# A nanobody against D-alanyl-D-alanine dipeptidase

The target, D-alanyl-D-alanine dipeptidase: MILLSDKRIQEVKCIDNKERILSLRNKHEKILIDETRNQISSKSDLFCYARESVINKLIKATDYLPYGYKFLIKEAYRPLSRQKKSFEEAFEEYKKQYPMKNDNEIYDLTCQYVAPVKVAGHPTGGAIDITLLKDGIEVNMGTEFNDIPIEPENLTYLYSTYISNKVKENRKILISCMENVGFENYPTEWWHWSYGDCYFAFLNNRDAFYGPVAENEI

The starting nanobody: EVQLVESGGGLVQPGGSLTLSCAASGFTVSDYWSAWYRQAPGKKRELVAGIRKNGRLYYMDSVKGRFTISRDNAKNSVYLQMNSLRAEDTAVYYCATLYSLEGGSYGRIPIWLWGQGTLVTVSS

Computed backbone of the complex, before any changes:
Amino acid sequence: MILLSDKRIQEVKCIDNKERILSLRNKHEKILIDETRNQISSKSDLFCYARESVINKLIKATDYLPYGYKFLIKEAYRPLSRQKKSFEEAFEEYKKQYPMKNDNEIYDLTCQYVAPVKVAGHPTGGAIDITLLKDGIEVNMGTEFNDIPIEPENLTYLYSTYISNKVKENRKILISCMENVGFENYPTEWWHWSYGDCYFAFLNNRDAFYGPVAENEI
Amino acid sequence: EVQLVESGGGLVQPGGSLTLSCAASGFTVSDYWSAWYRQAPGKKRELVAGIRKNGRLYYMDSVKGRFTISRDNAKNSVYLQMNSLRAEDTAVYYCATLYSLEGGSYGRIPIWLWGQGTLVTVSS
């Protein structure tokens, strides 16, 4: 399992290709947005924005949905300043709570909950946090979106061995949709799928082509 | 101020029973993951039993059928009923909750809260 704290991901070369970042709203009847934002901390009005190729891939992914299923987008674009602030606040809070841990240990702890700024996917417009609806109701994925992995079960891990057969079947629906159109999953988060960012590029033995984009450049 | 306080540890003979209690204050315990961990001398702390917000239970294999985790929302408390105790159950038992600080620009920051520990000794 390769995590975003891995130094090799930080070494991935990125040359942003300047692809447009556009709204996911109203792109397809089977792509819905969670407008409540009650499970995310971003205040950006661009939370449902993504790179144009990501949107086009997601539209094509709807062809793989079973009858009665739709995508529900929880979060896509996140401003880089917001990502940095979230990481710093969590880091400082853990430093207060664990004064016996050194900064490297605090960094590793922080990365369990907040992606490191250097390689975070959401500020690039290449990552989406996504779940499924069936007949208008959120599908049971074994955890809530943005839940926390707890050892030994680690139920947020896409391939946790502790999830029920029904949850495995439900996750297979999402896996099939996203993999058939070329997204890569972040393995500790069943909801997180990306294209073109550093994590995607590392897994595909290539340079990243989506870099971070400032909110005012969108 | 958020706090967890354990009680109920002690000396018990093999095959005996104990009930551990964990009282939470400053937050609603049923909103979070709550668990009992234990640490024997020279060993790593290990998860014994847990209860999720939605009521899903976890037990380590060696305690299944002998231990029961529960919570009482009215008393804001978590319990571990330990039956058929064995010498290998001897450890310091810790109540834990994966609590979340609210506020700030991040929103919620997950924080492990731990009780002080209560010693359980299983010996004839």
């Amino acid at each position: 399992m390769i995590l975003l704290s891995d130094k090799r991901i930080q070494e991935v070369k990125c040359i942003d290709n300047k692809e447009r970042i556009l709204s996911l709203r109203n792109k397809h009847e089977k792509i819905l947005i969670d407008e409540t934002r009650n499970q995310i901390s971003s205040k950006s009005d661009l939370f449902c924005y993504a790179r144009e190729s990501v949107i086009n891939k997601l539209i094509k992914a709807t062809d793989y949905l079973p009858y009665g299923y739709k995508f529900l987008i929880k979060e896509a674009y996140r401003p880089l300043s917001r990502q940095k602030k979230s990481f710093e606040e969590a880091f400082e809070e853990y430093k207060k709570q664990y004064p016996m841990k050194n900064d490297n240990e605090i960094y590793d702890l922080t990365c369990q909950y907040v992606a490191p700024v250097k390689v975070a996917g959401h500020p690039t417009g290449g990552a989406i946090d996504i779940t499924l609806l069936k007949d208008g109701i959120e599908v049971n994925m074994g955890t809530e979106f943005n839940d926390i992995p707890i050892e030994p079960e680690n139920l947020t891990y896409l391939y946790s061995t502790y999830i029920s057969n029904k949850v495995k079947e439900n996750r297979k629906i999402l896996i099939s949709c996203m993999e058939n159109v070329g997204f890569e999953n972040y393995p500790t988060e069943w909801w997180h799928w990306s294209y073109g960012d550093c994590y995607f590029a590392f897994l595909n033995n290539r340079d990243a082509f989506y870099g971070p984009v400032a909110e005012n450049e969108i | 101020e958020v706090q967890l306080v354990e009680s109920g540890g002690g000396l018990v003979q093999p095959g005996g029973s104990l009930t551990l209690s964990c009282a939470a204050s400053g937050f609603t315990v049923s909103d979070y993951w709550s668990a009992w961990y234990r640490q024997a001398p020279g060993k790593k702390r290990e998860l014994v039993a847990g209860i999720r917000k939605n009521g899903r239970l976890y037990y380590m294999d060696s305690v299944k059928g002998r231990f029961t985790i529960s919570r009482d929302n009215a008393k804001n408390s978590v319990y571990l009923q330990m039956n058929s105790l064995r010498a290998e159950d001897t450890a310091v038992y810790y109540c834990a909750t994966l609590y979340s600080l609210e506020g700030g620009s991040y929103g919620r920051i997950p924080i492990w809260l731990w009780g002080q520990g209560t010693l359980v000794t299983v010996s004839s």

The site has a helical part, where the target's Arg82, Lys85, Glu89 and Glu93 accompany Tyr94 and Tyr113, and a loop part, which mixes nonpolar Ile148, Ile150 and Leu155 with acidic Glu153. The nanobody's CDR3 loop reaches both parts, while CDR1 and CDR2 face the loop part. Each chain is numbered sequentially, without an antibody numbering scheme.

All structures and changes in binding described here are predictions rather than measurements. Each round makes one replacement in the current lead, the best design so far.

## CDR3 and the target's helices and loops

Taken alone, the L101R variant is predicted to bind about as tightly as the starting design. The binder's Leu101 rests against the target's Glu93, and arginine turns this contact into a salt bridge. The binder also gains hydrogen bonds from Tyr106 to the target's Arg78 and from the Gly107 backbone to the target's Ser41. The cost of stripping water from polar groups may offset these additions. Leu101 stays.

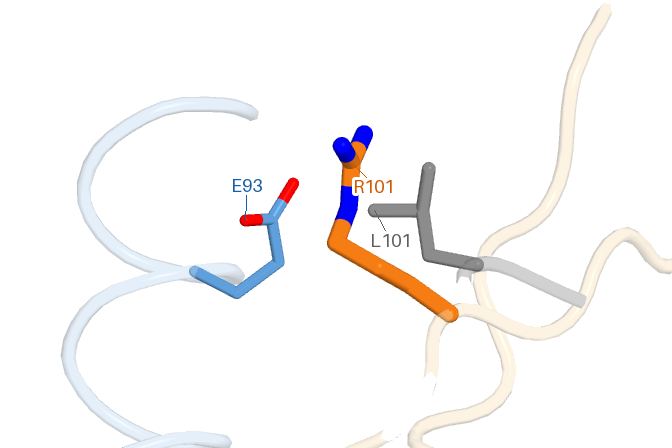
L101R beside the target's Glu93, with the old side chain gray, the new one orange and the target residue blue. Only one of the repeated predictions is pictured each time, with dashes for its possible hydrogen bonds; a bond that most other predictions lack is treated as absent in the text.

The predicted outcome of G107D is a loss of binding. The binder's Gly107 only grazes the target's Ser41, while aspartate finds no lasting partner and the nanobody sits differently. Glycine may permit a loop shape that a charged side chain disturbs, and it is retained.

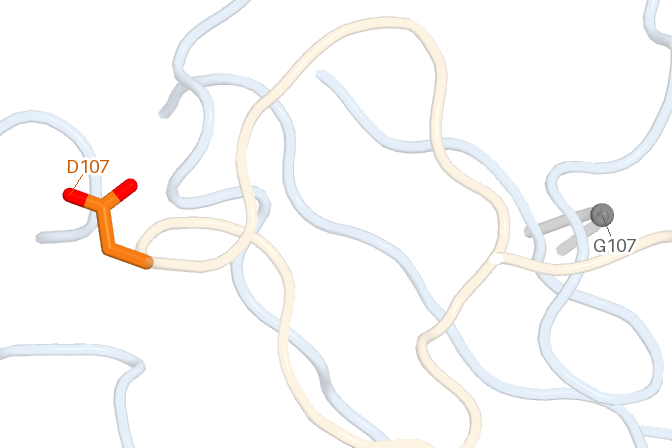
G107D, with the old binder laid onto the new pose and no target residue near enough to draw.

Put simply, S100L is expected to make this binder hold the target more tightly. The binder's Ser100 has no stable contact, whereas leucine reaches the target's Ile148. Covering a nonpolar side chain with another is a plausible source of the gain. This variant becomes the current lead.

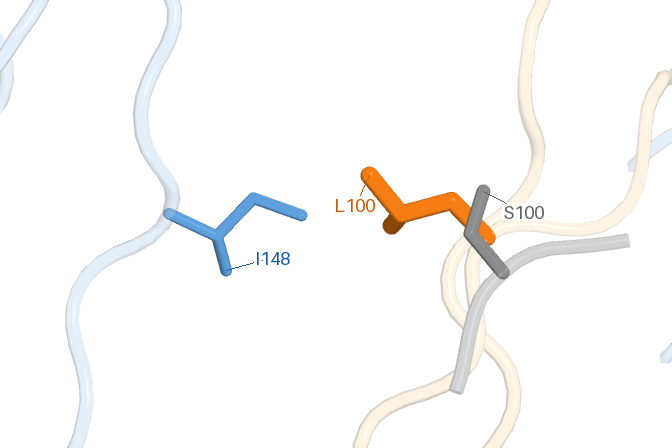
S100L with the target's Ile148.

With Y106G, modelled target engagement is greatly improved. The binder's Tyr106 lies against the target's Arg82 and Lys85, and its backbone hydrogen-bonds to Ser41 and Ser86. Glycine merely brushes Ser41 and Arg82, but the binder's neighboring Ser105 gains a hydrogen bond to the target's Glu89. The contacts alone hardly explain so large a gain; removing the ring may let the loop settle with less strain. Y106G joins S100L in the current lead.

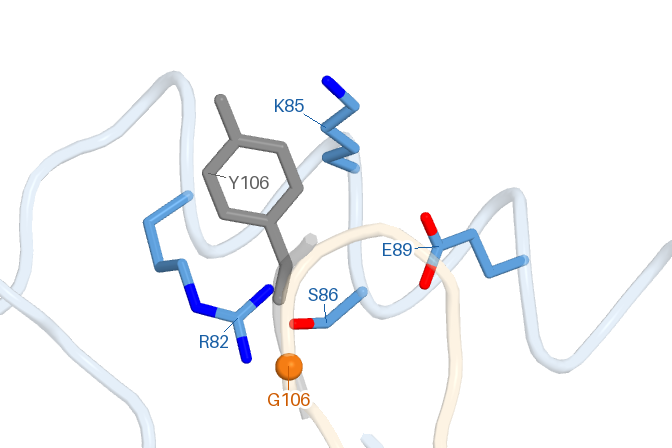
Y106G with the target's Arg82, Lys85, Ser86 and Glu89.

## CDR2 and the target loop around Glu153

On its own, R52Y is predicted to tighten binding relative to the current lead. The binder's Arg52 forms a salt bridge with the target's Glu153 and touches Leu155. Tyrosine still meets Leu155, engages Glu153 through a hydrogen bond and adds packing against Ile150. A ring with a polar tip appears to suit this mixed surface better than a positive charge does. The replacement is carried forward.

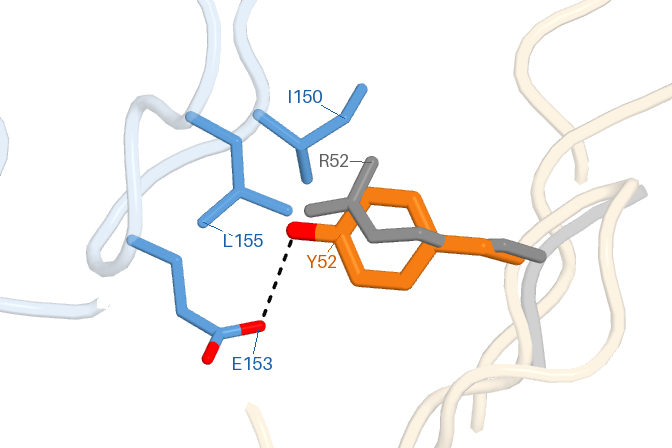
R52Y with the target's Ile150, Glu153 and Leu155.

## CDR3 along the charged helical face

The computed outcome of S105L is no real change in binding. The binder's Ser105 touches the target's Lys85 and hydrogen-bonds to Arg82 and Glu89 through its backbone, with its hydroxyl also bonding to Glu89. Leucine loses the bonds to Glu89, keeps the bond to Arg82 and lies against Arg82 and Lys85. Added packing may balance the lost polar contacts. Ser105 stays.

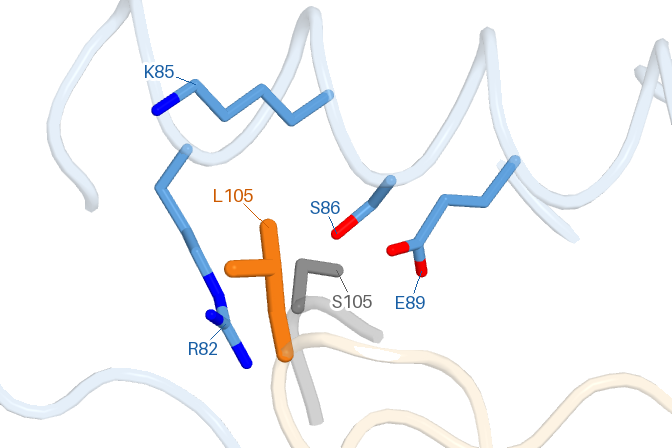
S105L with the target's Arg82, Lys85, Ser86 and Glu89.

In short, S105R leaves the binder's predicted grip as it was. Arginine trades serine's partners for other target residues, forming a salt bridge with Glu189, hydrogen-bonding to Asn146 and the Tyr113 backbone, and leaning on Tyr113 and Val114. The binder's Gly104 also gains a backbone hydrogen bond to the target's Ser86. The new arrangement seems worth about as much as the old, and it is not adopted.

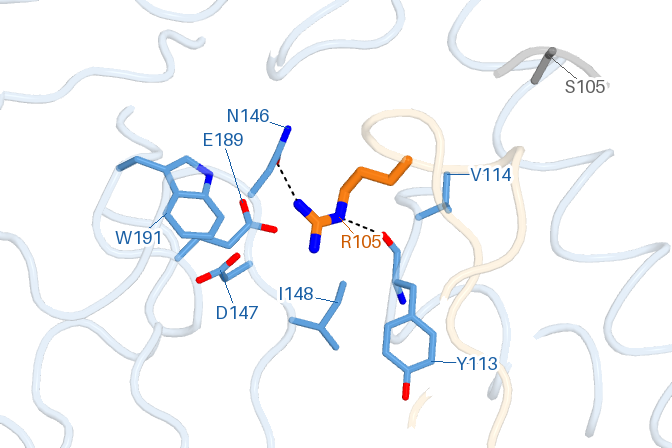
S105R, with the old binder laid onto the new pose, among target residues including Tyr113, Val114, Asn146 and Glu189.

With L101Y, computed engagement is comparable to that of the current lead. Tyrosine lies against the target's Glu93 just as leucine does, and its ring and hydroxyl find no further partner. The binder keeps Leu101.

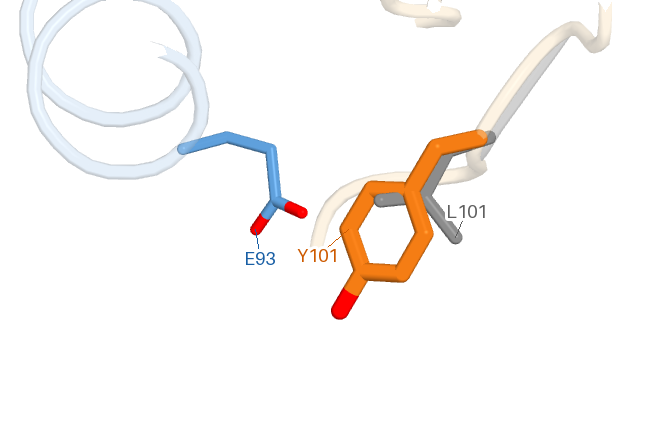
L101Y with the target's Glu93.

## Across the three CDRs

Taken alone, the W33F variant is expected to bind as tightly as the current lead. Either ring at this CDR1 position covers the target's Ile150, although with phenylalanine the binder's Tyr52 loses its own contact with that residue. The smaller ring appears sufficient but offers no advantage, so Trp33 remains.

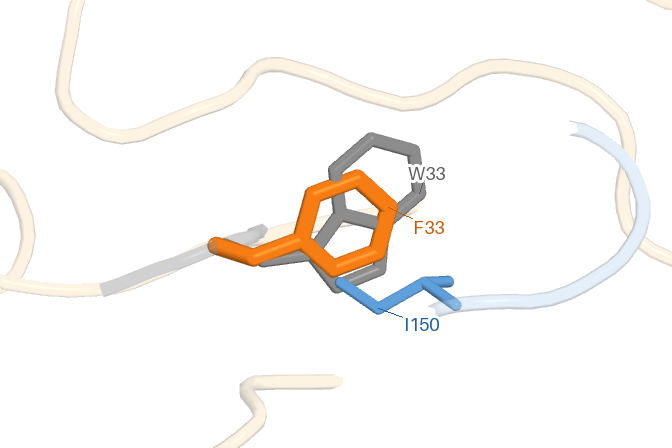
W33F with the target's Ile150.

The modelled outcome of I111L is essentially unchanged binding. In CDR3, Ile111 meets the target's Tyr94 and Gln97, while leucine meets Glu93 and Tyr94. The two isomers seem to cover this helical surface about equally well, and the current lead stands.

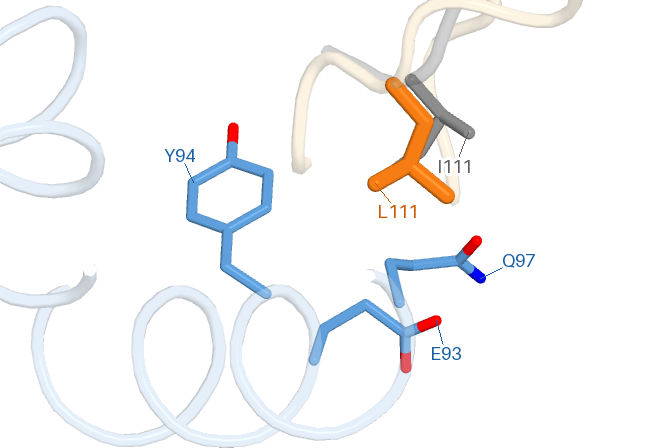
I111L with the target's Glu93, Tyr94 and Gln97.

Put simply, N54S is predicted to leave the binder holding on just as before. Neither asparagine nor serine at this CDR2 position makes a persistent contact with the target, which fits a neutral exchange of small polar residues. Asn54 is kept.

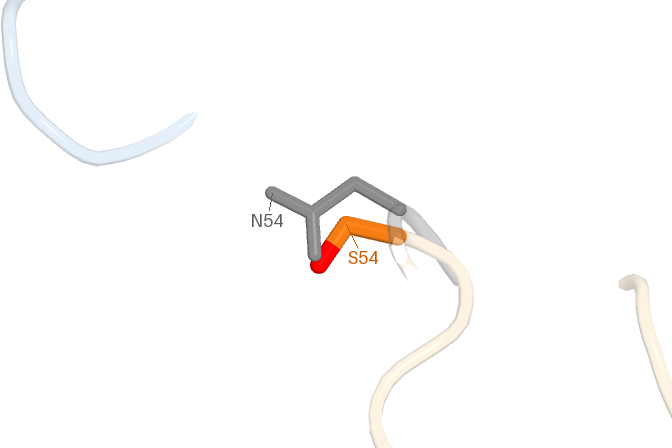
N54S, with no target residue near enough to draw.

## CDR3 between the helices and the target's Ile148

With P110G, predicted engagement falls far below that of the current lead. The binder's Pro110 nestles against the target's Tyr113 and Ile148, and its backbone hydrogen-bonds to Tyr94. Glycine keeps that bond but loses the packing. The pose shifts, and the binder's Ser105 loses its backbone bond to the target's Arg82.

Contacts gained by the binder's Leu100 and Ile111, with the target's Ile148 and Glu93 respectively, do not compensate. Proline probably supplies both a fitted nonpolar surface and a stiff backbone, and it stays.

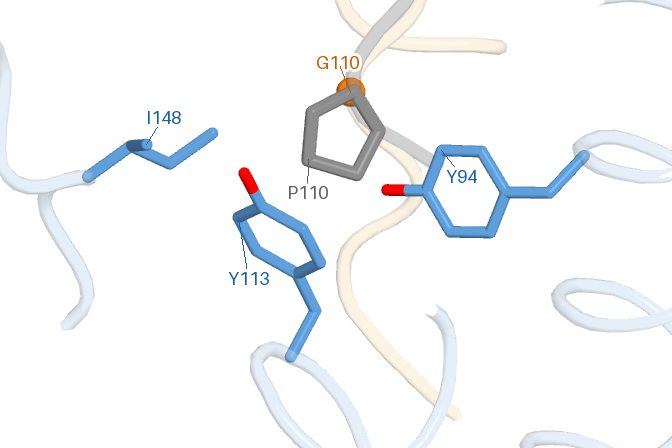
P110G with the target's Tyr94, Tyr113 and Ile148.

By itself, the S105Y variant is computed to bind about as well as the current lead. Tyrosine keeps the backbone bond to the target's Arg82 and the contact with Lys85, but rests against Glu89 instead of hydrogen-bonding to it. As with leucine, this looks like an even trade, and serine is retained.

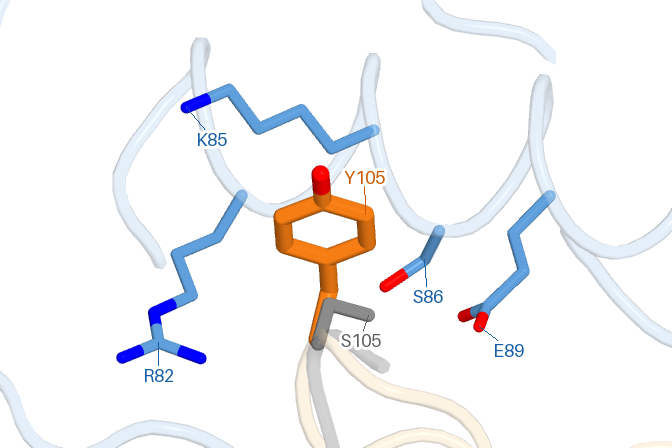
S105Y with the target's Arg82, Lys85, Ser86 and Glu89.

The expected outcome of S105W is no appreciable change in binding. Tryptophan lies across the target's Lys85 and Glu89 and keeps the backbone bond to Glu89, giving up serine's hydroxyl bond and the bond to Arg82. This round again suggests a position with room for very different side chains. The current lead is unchanged.

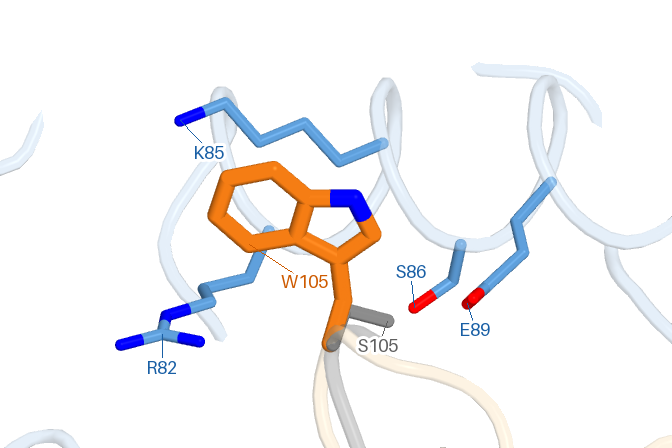
S105W with the target's Arg82, Lys85, Ser86 and Glu89.

With L98W, modelled engagement is reduced. The binder's Leu98 sits against the target's Ile148 and Ile150, and tryptophan keeps both while also reaching Tyr113. The contacts do not explain the loss, though the bulky ring may crowd a space that leucine already fills. Leu98 stays.

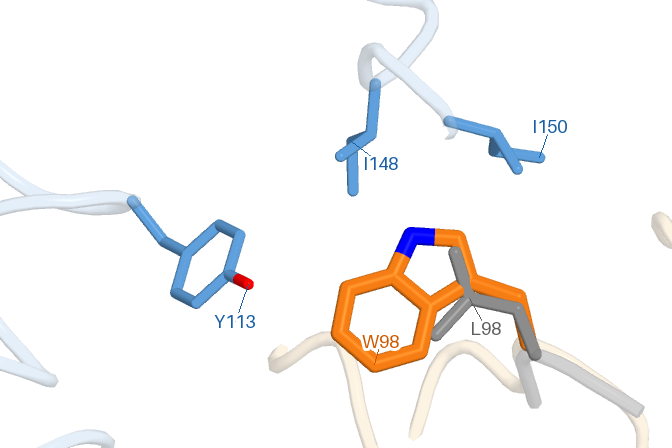
L98W with the target's Tyr113, Ile148 and Ile150.

## The whole interface

The best design carries R52Y/S100L/Y106G. It is predicted to bind far better than the starting nanobody, and its interface is modelled with confidence.

Its sequence: EVQLVESGGGLVQPGGSLTLSCAASGFTVSDYWSAWYRQAPGKKRELVAGIYKNGRLYYMDSVKGRFTISRDNAKNSVYLQMNSLRAEDTAVYYCATLYLLEGGSGGRIPIWLWGQGTLVTVSS

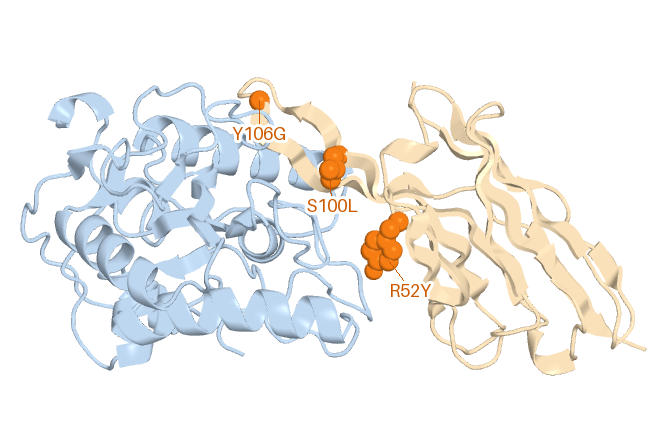
The final complex, with the target pale blue, the binder pale orange and the side chains changed by R52Y/S100L/Y106G as orange spheres.

The predictions favor well-fitted nonpolar cover for the target's Tyr113, Ile148 and Ile150, supplied by the binder's Pro110, Leu98 and either tryptophan or phenylalanine at position 33. Leucine is preferred to serine at binder position 100, although its contact with the target's Ile148 is not steady in the final model. At binder position 52, tyrosine is preferred to arginine, apparently because it combines packing with a hydrogen bond to the target's Glu153. The binder's Arg56 forms a salt bridge with that glutamate, and its Tyr58 and Ile109 add packing, but no round tests these positions.

Along the helices, the predictions favor glycine at binder positions 106 and 107, while positions 101, 105 and 111 tolerate every replacement tried without benefiting. In the binder, they argue against tyrosine at 106, aspartate at 107, tryptophan at 98 and, especially, giving up the proline at 110 for glycine.